Client: The target is the bacterial small ribosomal subunit protein bS18: MAQQRKQQRNNTPKKQEKRYCFFKAYDIEDVDYKDIETLRRFLSSNMKIKPRRKTGLSAKYQRKVAKAIKQARIAGLLGFTAK

The starting design is an antibody Fv: VH: QVQLQQSDAELVKPGASVKISCKASGYTITSQYIHWAKQKPEQGLEWIGYINPKSGSTKYNEKFKGKATLTADKSSSTAYMQLNSLTSEDSAVYFCKRQVPPHWGQGTTLTVSS VL: DIQMTQSPASLSVSVGETVTITCRASENINKLLAWYQQKQGKSPQLLVYAFNDLKDGVPSRFSGSGSGTQYSLKINSLQSEDFGSYYCQHDRKYPTTFGGGTRLEIK

The two are predicted to dock like this:
């Protein structure tokens, strides 16, 4: 059975200039490495950290998220998704 | 996984006070605000206010100023809501909720009866 | 304060049908909107936040859409477990108000 991969059209021009920084929009100052659910927003299906263009994060929060993801992996808190 | 565990149901007399707890696990409580909401039977939800557990800073819906007092204890990862001068209008289910992504406590039923 | 007008207030439908629930805000809420499902006697449970971000574990038959002041929750191919009450809530500014709710019942 062929597995259908549904890709968004990444080359479509955005109608809005900027994505909202998740942490700024919700008044979150700290990026919590224990909060796996939030961190997973910023990982691709391949478990790679998404680039800023896809996350919409400020440079400050992108760095904090990347650090938190690495911390979560070292702590054994961020595992792979169900197979 | 994020969980918010609330204290047990309360049956109290008019004029009393009650303190409802909300214990957070699966994340660091100081990283986000904890919000509180009220739901009377077969009615909608009302936002009461929030607390920033890191700083103790609060904000209240004007309707609940003087009625509700929000506090938090970082060391026990627990937020609290105290309700004062209870009347039958305060009988409701009260929920705590993490700011985002939202996770809700299971609710605490408060019954105020003479 | 931002007023949230949710419609319809109730809806009687059959399993397999497609449903759309709408929330209209009195001012721009900048896509800061969540949708919750509440079963009788239970706490609200997150379906969608940030207008179209589906919570992990929520079936893909649920989807959110909208912008500005108008937002919708769509439920494709209703299942028996989808009946209950639905609420929207904005997170644009305080107080963060809820829609009045939609009771979704079996026809």

How does it sit?

Consultant: Structures and outcomes here are computed, so every verdict on binding is a prediction from a modeled interface. Numbering runs sequentially along each chain.

The heavy chain faces an acidic stretch: heavy Lys54 pairs with target Glu29 and Asp30, heavy Arg98 with target Asp35, and heavy Thr28 hydrogen-bonds to target Asp32. Heavy Val100 and light Leu32, Tyr49 and Asp91 gather around target Phe22 and Tyr26. Light Asp53, Lys55 and Asp56 form salt bridges with target Arg41, Glu37 and Arg40, respectively.

Client: What happens with heavy p.Tyr27His and light p.Lys55Arg?

Consultant: That mutant is a poorer predicted binder. Heavy Tyr27 rests against target Asp35, whereas the smaller histidine only grazes target Asp32 and Lys34, and the pose shifts. Light Arg55 preserves the salt bridge to target Glu37, so lost packing is the likelier cause.

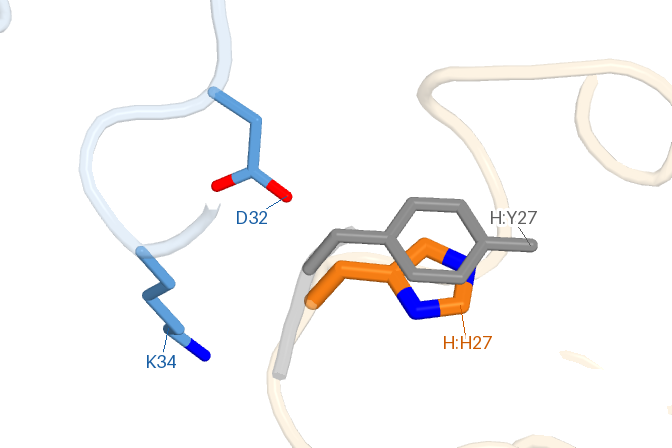
Heavy p.Tyr27His near target Asp32 and Lys34, overlaid on the new pose, with the old side chain gray, the new orange and the target blue. Throughout, dashed lines are the polar contacts of just the one model drawn; the text goes by what most predictions agree on, which may be fewer bonds.

Client: And light p.Asp91Gly with light p.Tyr94His?

Consultant: They are predicted to be very damaging. Light Asp91 packs against target Tyr26, while light Tyr94 just brushes target Asp27. The mutant has no reliable pose, but glycine may leave the target's ring unsupported.

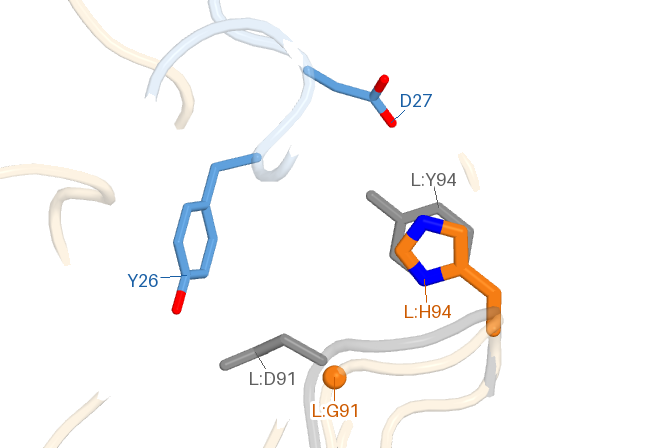
Light p.Asp91Gly and p.Tyr94His overlaid on the earlier pose, near target Tyr26 and Asp27.

Client: How about heavy p.Ser31Leu and light p.Leu32Asp?

Consultant: Expect a much weaker binder. Heavy Ser31 lies against target Asp32, and light Leu32 against target Tyr26. The new placement is uncertain, but a greasy group beside an acid and a charge beside a ring both look mismatched.

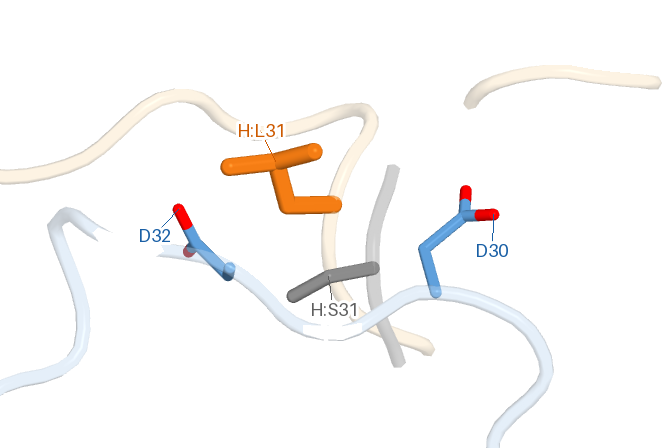
Heavy p.Ser31Leu overlaid on the earlier pose, near target Asp30 and Asp32.

Client: Light p.Asp53Glu and p.Asp91Gln?

Consultant: This is a poorer predicted binder, with no dependable pose. Both side chains lengthen, which might disturb light Asp53's salt bridge to target Arg41 or light Asp91's fit against target Tyr26.

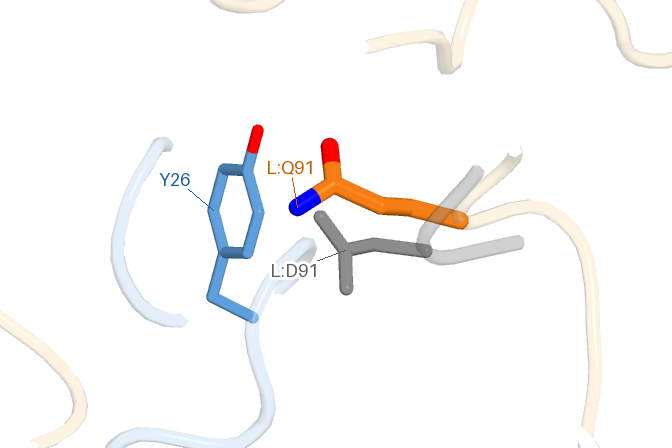
Light p.Asp91Gln overlaid on the earlier pose, near target Tyr26.

Client: What of heavy p.Arg98Tyr with light p.Asn30Tyr?

Consultant: The pair is predicted to be severely damaging, and the pose is unresolved. Tyrosine cannot replace heavy Arg98's salt bridge to target Asp35. That seems the larger loss, since light Asn30 hardly reaches target Tyr20.

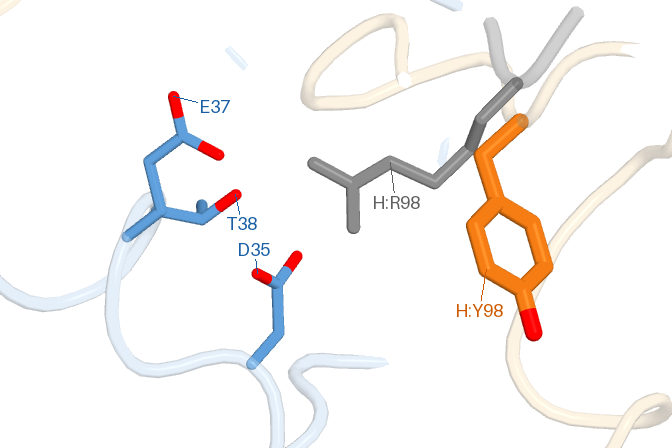
Heavy p.Arg98Tyr overlaid on the earlier pose, near target Asp35, Glu37 and Thr38.

Client: Take heavy p.Thr28Leu and p.Tyr33Phe.

Consultant: A weaker binder is expected. Heavy Leu28 keeps the backbone hydrogen bond to target Asp32 and packs against it and target Lys34, but lacks threonine's bonding hydroxyl. Heavy Ser31 also loses target Asp32. Heavy Phe33 meets target Asp27 as tyrosine does, so suspicion falls on the leucine.

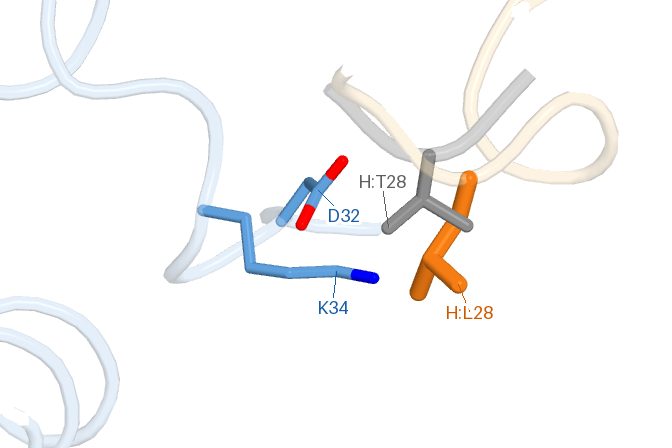
Heavy p.Thr28Leu near target Asp32 and Lys34.

Client: Heavy p.Ile29Phe and light p.Lys31Tyr?

Consultant: This mutant is a better predicted binder and becomes the working design. Light Lys31 has no steady partner, whereas tyrosine packs against target Glu17 and Tyr20. Light Phe51 gains packing with target Lys18, and heavy Thr28 with target Asp32. Neither residue at heavy 29 makes lasting contact, though an indirect contribution is possible.

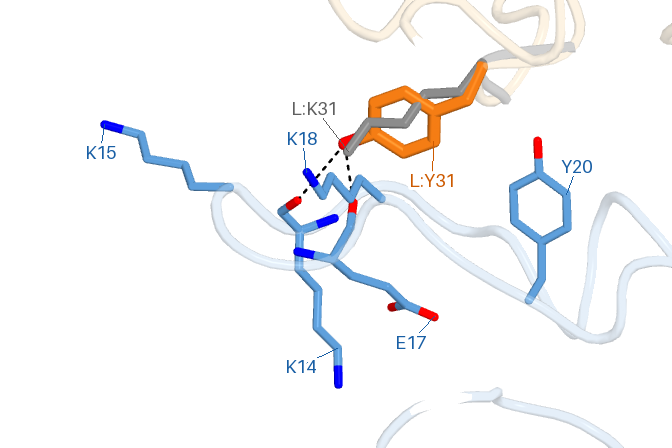
Light p.Lys31Tyr overlaid on the new pose, near target Lys14, Lys15, Glu17, Lys18 and Tyr20.

Client: On that working design, heavy p.Lys54Tyr and light p.Ala50Thr?

Consultant: They give a far poorer predicted binder, without a trustworthy pose. Tyrosine removes the charge that pairs heavy Lys54 with target Glu29 and Asp30. Light Ala50's backbone hydrogen-bonds to target Tyr26, and branched threonine could crowd that spot.

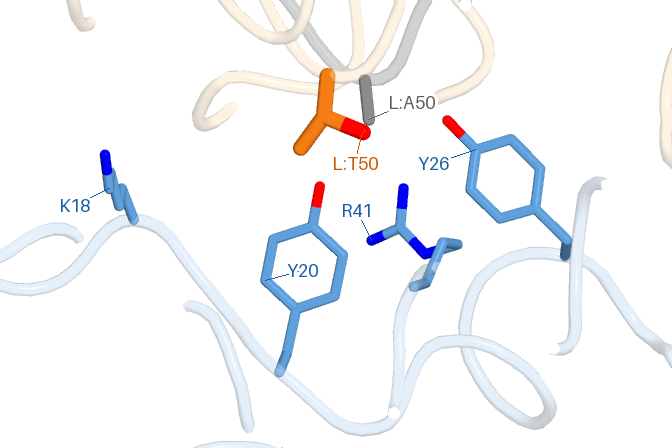
Light p.Ala50Thr overlaid on the earlier pose, near target Lys18, Tyr20, Tyr26 and Arg41.

Client: What about heavy p.Gln99Tyr and light p.Tyr49Arg?

Consultant: Predicted binding is much weaker, and no clear pose emerges. Heavy Gln99 hydrogen-bonds to the backbone of target Tyr26. Light Tyr49, a framework residue, lies against target Phe22 and Arg41 and hydrogen-bonds to the latter. An arginine there would plausibly be repelled.

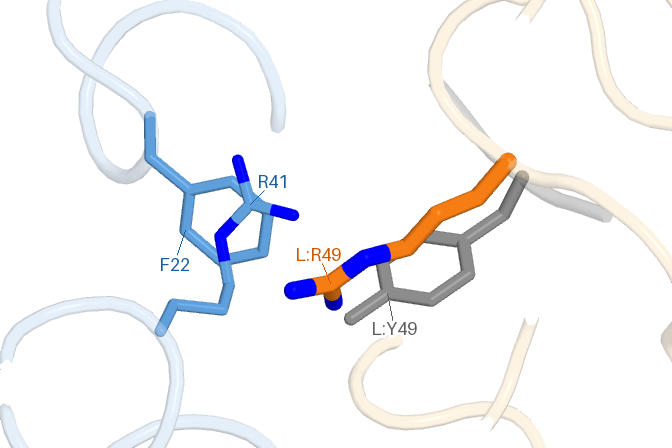
Light p.Tyr49Arg overlaid on the earlier pose, near target Phe22 and Arg41.

Client: Heavy p.Ser31Thr with heavy p.Tyr33Lys?

Consultant: These are predicted to be advantageous, and both join the working design. Heavy Lys33 turns simple packing against target Asp27 into a salt bridge. Heavy Thr31, still small and polar, touches target Asp30 as well as Asp32. These gains apparently outweigh lost packing at heavy Thr28 and light Leu32, while light Phe51 moves from target Lys18 to Gln16.

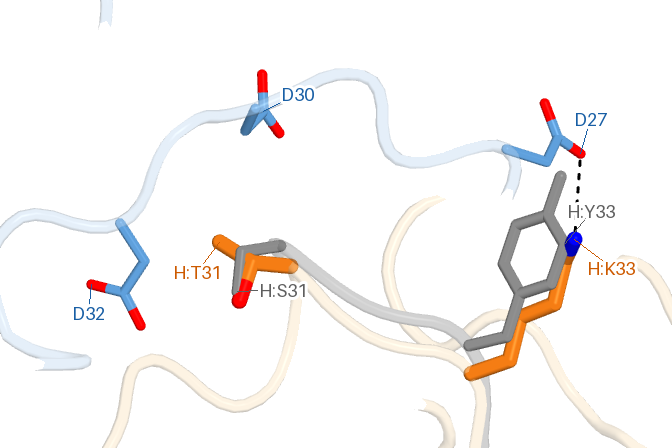
Heavy p.Ser31Thr and p.Tyr33Lys near target Asp27, Asp30 and Asp32.

Client: And light p.Tyr31Asn with light p.Phe51Tyr?

Consultant: They are predicted to be tolerated, with little change, so the working design stays. Light 31 loses its packing against target Tyr20, and light 51 against target Gln16. Those contacts seem dispensable, which cautions against crediting the earlier gain to light Tyr31's ring.

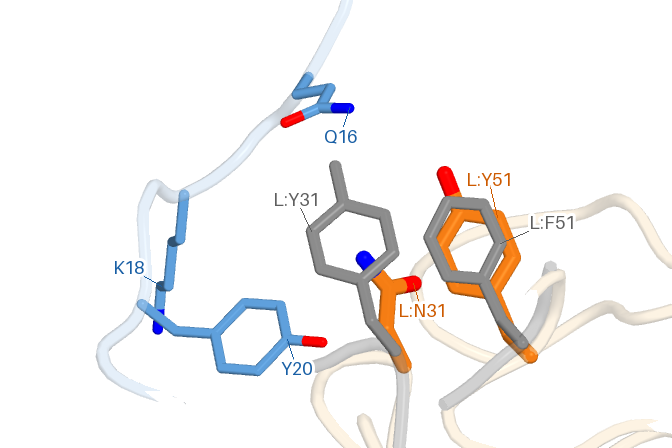
Light p.Tyr31Asn and p.Phe51Tyr near target Gln16, Lys18 and Tyr20.

Client: How do heavy p.Thr28His and light p.Asp91Asn fare?

Consultant: The mutant is expected to be a far weaker binder. Heavy His28 leans on target Lys34, giving up threonine's hydrogen bonds to target Asp32. Light Asn91 only skims target Ala25 and Tyr26. Heavy Arg98's salt bridge to target Asp35 also goes, as does packing at heavy Thr31 and light Tyr31, suggesting widespread loosening.

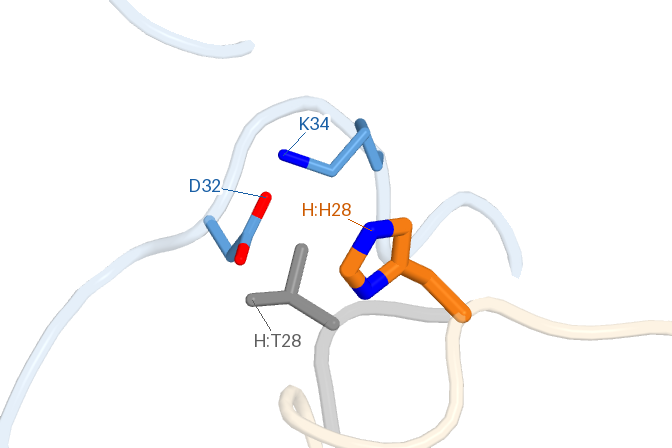
Heavy p.Thr28His near target Asp32 and Lys34.

Client: Heavy p.Tyr27Phe and p.Pro101Met?

Consultant: That is a poorer predicted binder. Heavy 27 is marginal with either ring. Methionine extends heavy 101's packing from target Glu37 to Thr38 and Arg41, and heavy Gln32 gains a hydrogen bond to target Asp35. However, heavy Val100 and light Ala50 both lose target Tyr26, perhaps because proline helps shape CDR-H3.

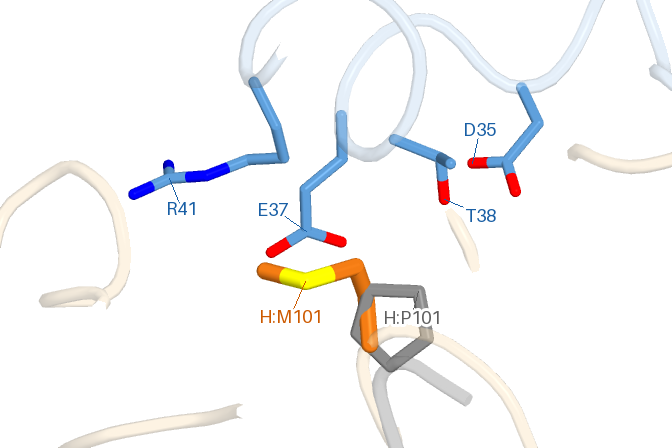
Heavy p.Pro101Met near target Asp35, Glu37, Thr38 and Arg41.

Client: What about heavy p.Tyr27Arg and p.Thr28Arg?

Consultant: They are predicted to be highly damaging. Heavy Arg27 gains a salt bridge to target Asp35, but heavy Arg28 forfeits the hydrogen bonds to target Asp32. Heavy His103 and light Lys55 also lose their bonds to target Glu37, and light Tyr49 its packing against target Arg41. Added charge apparently cannot compensate for a disturbed fit.

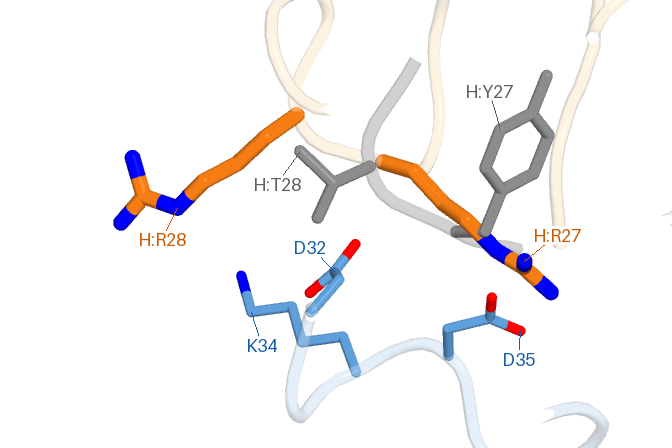
Heavy p.Tyr27Arg and p.Thr28Arg near target Asp32, Lys34 and Asp35.

Client: Heavy p.Pro102Gly and light p.Lys55Gly?

Consultant: A stronger binder is expected, and both enter the working design. Light 55 surrenders its salt bridge to target Glu37, and light Tyr49 its hydrogen bond to target Arg41. Light Asp56 now packs against target Glu37 and bonds to it through the backbone, despite their like charges. Heavy 102 has no steady contact either way. The glycines may let the loops settle, but the contacts do not fully explain the gain.

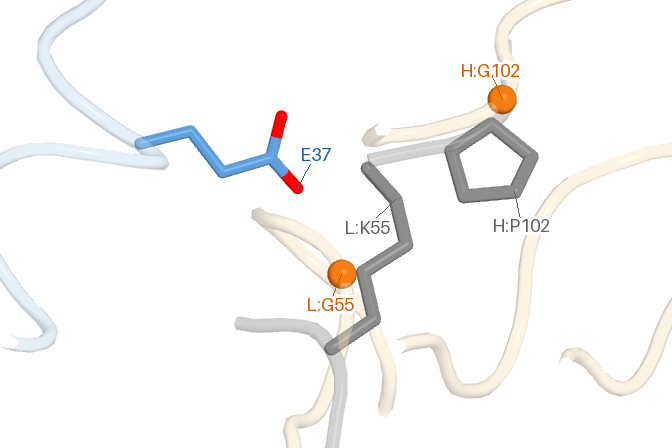
Heavy p.Pro102Gly and light p.Lys55Gly, with target Glu37.

Client: And heavy p.Gly26His with light p.Gly55Lys?

Consultant: This mutant is a poorer predicted binder. The restored light Lys55 does not recover its salt bridge to target Glu37, and heavy 26 still only grazes target Lys34. The pose shifts: despite some new contacts, heavy Lys54 loses target Glu29, heavy Val100 loses target Tyr26, and heavy Pro101 loses target Glu37. Either substitution could be responsible.

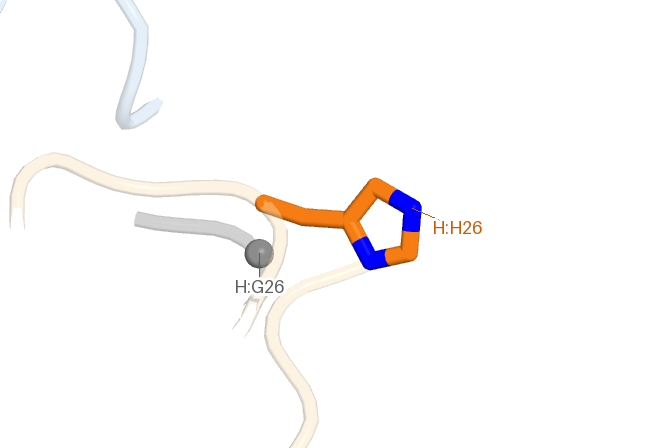
Close-up of heavy p.Gly26His.

Client: Heavy p.Gly26Asp and light p.Leu54Ile?

Consultant: They are predicted to be about neutral, leaving the working design unchanged. Heavy Asp26, like glycine, scarcely reaches target Lys34, and light 54 loses only a glancing contact with target Glu37. Both positions seem peripheral.

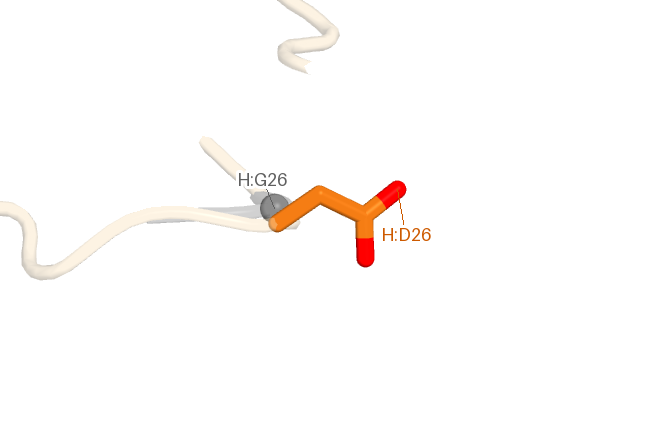
Close-up of heavy p.Gly26Asp.

Client: Which design is best overall?

Consultant: The one carrying heavy p.Ile29Phe, p.Ser31Thr, p.Tyr33Lys and p.Pro102Gly, plus light p.Lys31Tyr and p.Lys55Gly. It is a far better predicted binder than the start, with a confidently modeled interface: VH: QVQLQQSDAELVKPGASVKISCKASGYTFTTQKIHWAKQKPEQGLEWIGYINPKSGSTKYNEKFKGKATLTADKSSSTAYMQLNSLTSEDSAVYFCKRQVPGHWGQGTTLTVSS VL: DIQMTQSPASLSVSVGETVTITCRASENINYLLAWYQQKQGKSPQLLVYAFNDLGDGVPSRFSGSGSGTQYSLKINSLQSEDFGSYYCQHDRKYPTTFGGGTRLEIK

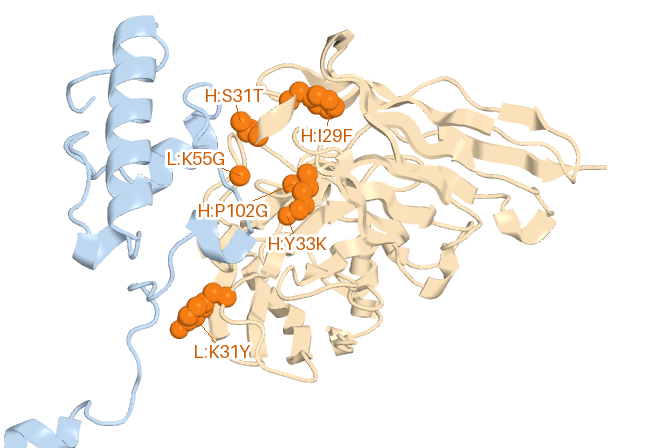
The whole final complex, target pale blue and binder pale orange, with side chains that differ from the start as orange spheres.

Client: What does this target want from a binder?

Consultant: Substitutions come in pairs, so individual roles are inferred. The predictions favor positive side chains at heavy 33, 54 and 98, facing target Asp27, Glu29, Asp30 and Asp35, and small hydroxyl-bearing residues at heavy 28 and 31 beside target Asp32.

Around target Phe22 and Tyr26, they favor keeping heavy Gln99 and Val100 and light Leu32, Tyr49, Ala50 and Asp91. Light Asp53 and Asp56 supply negative charge for target Lys18, Arg40 and Arg41. Near target Glu37, they favor heavy Pro101 and His103, along with paired glycines at heavy 102 and light 55.

They disfavor bulk at heavy 28, tyrosine in place of heavy Lys54 or Arg98, positive charge facing target Arg41, and new contacts bought at the cost of those around target Tyr26 and Asp32.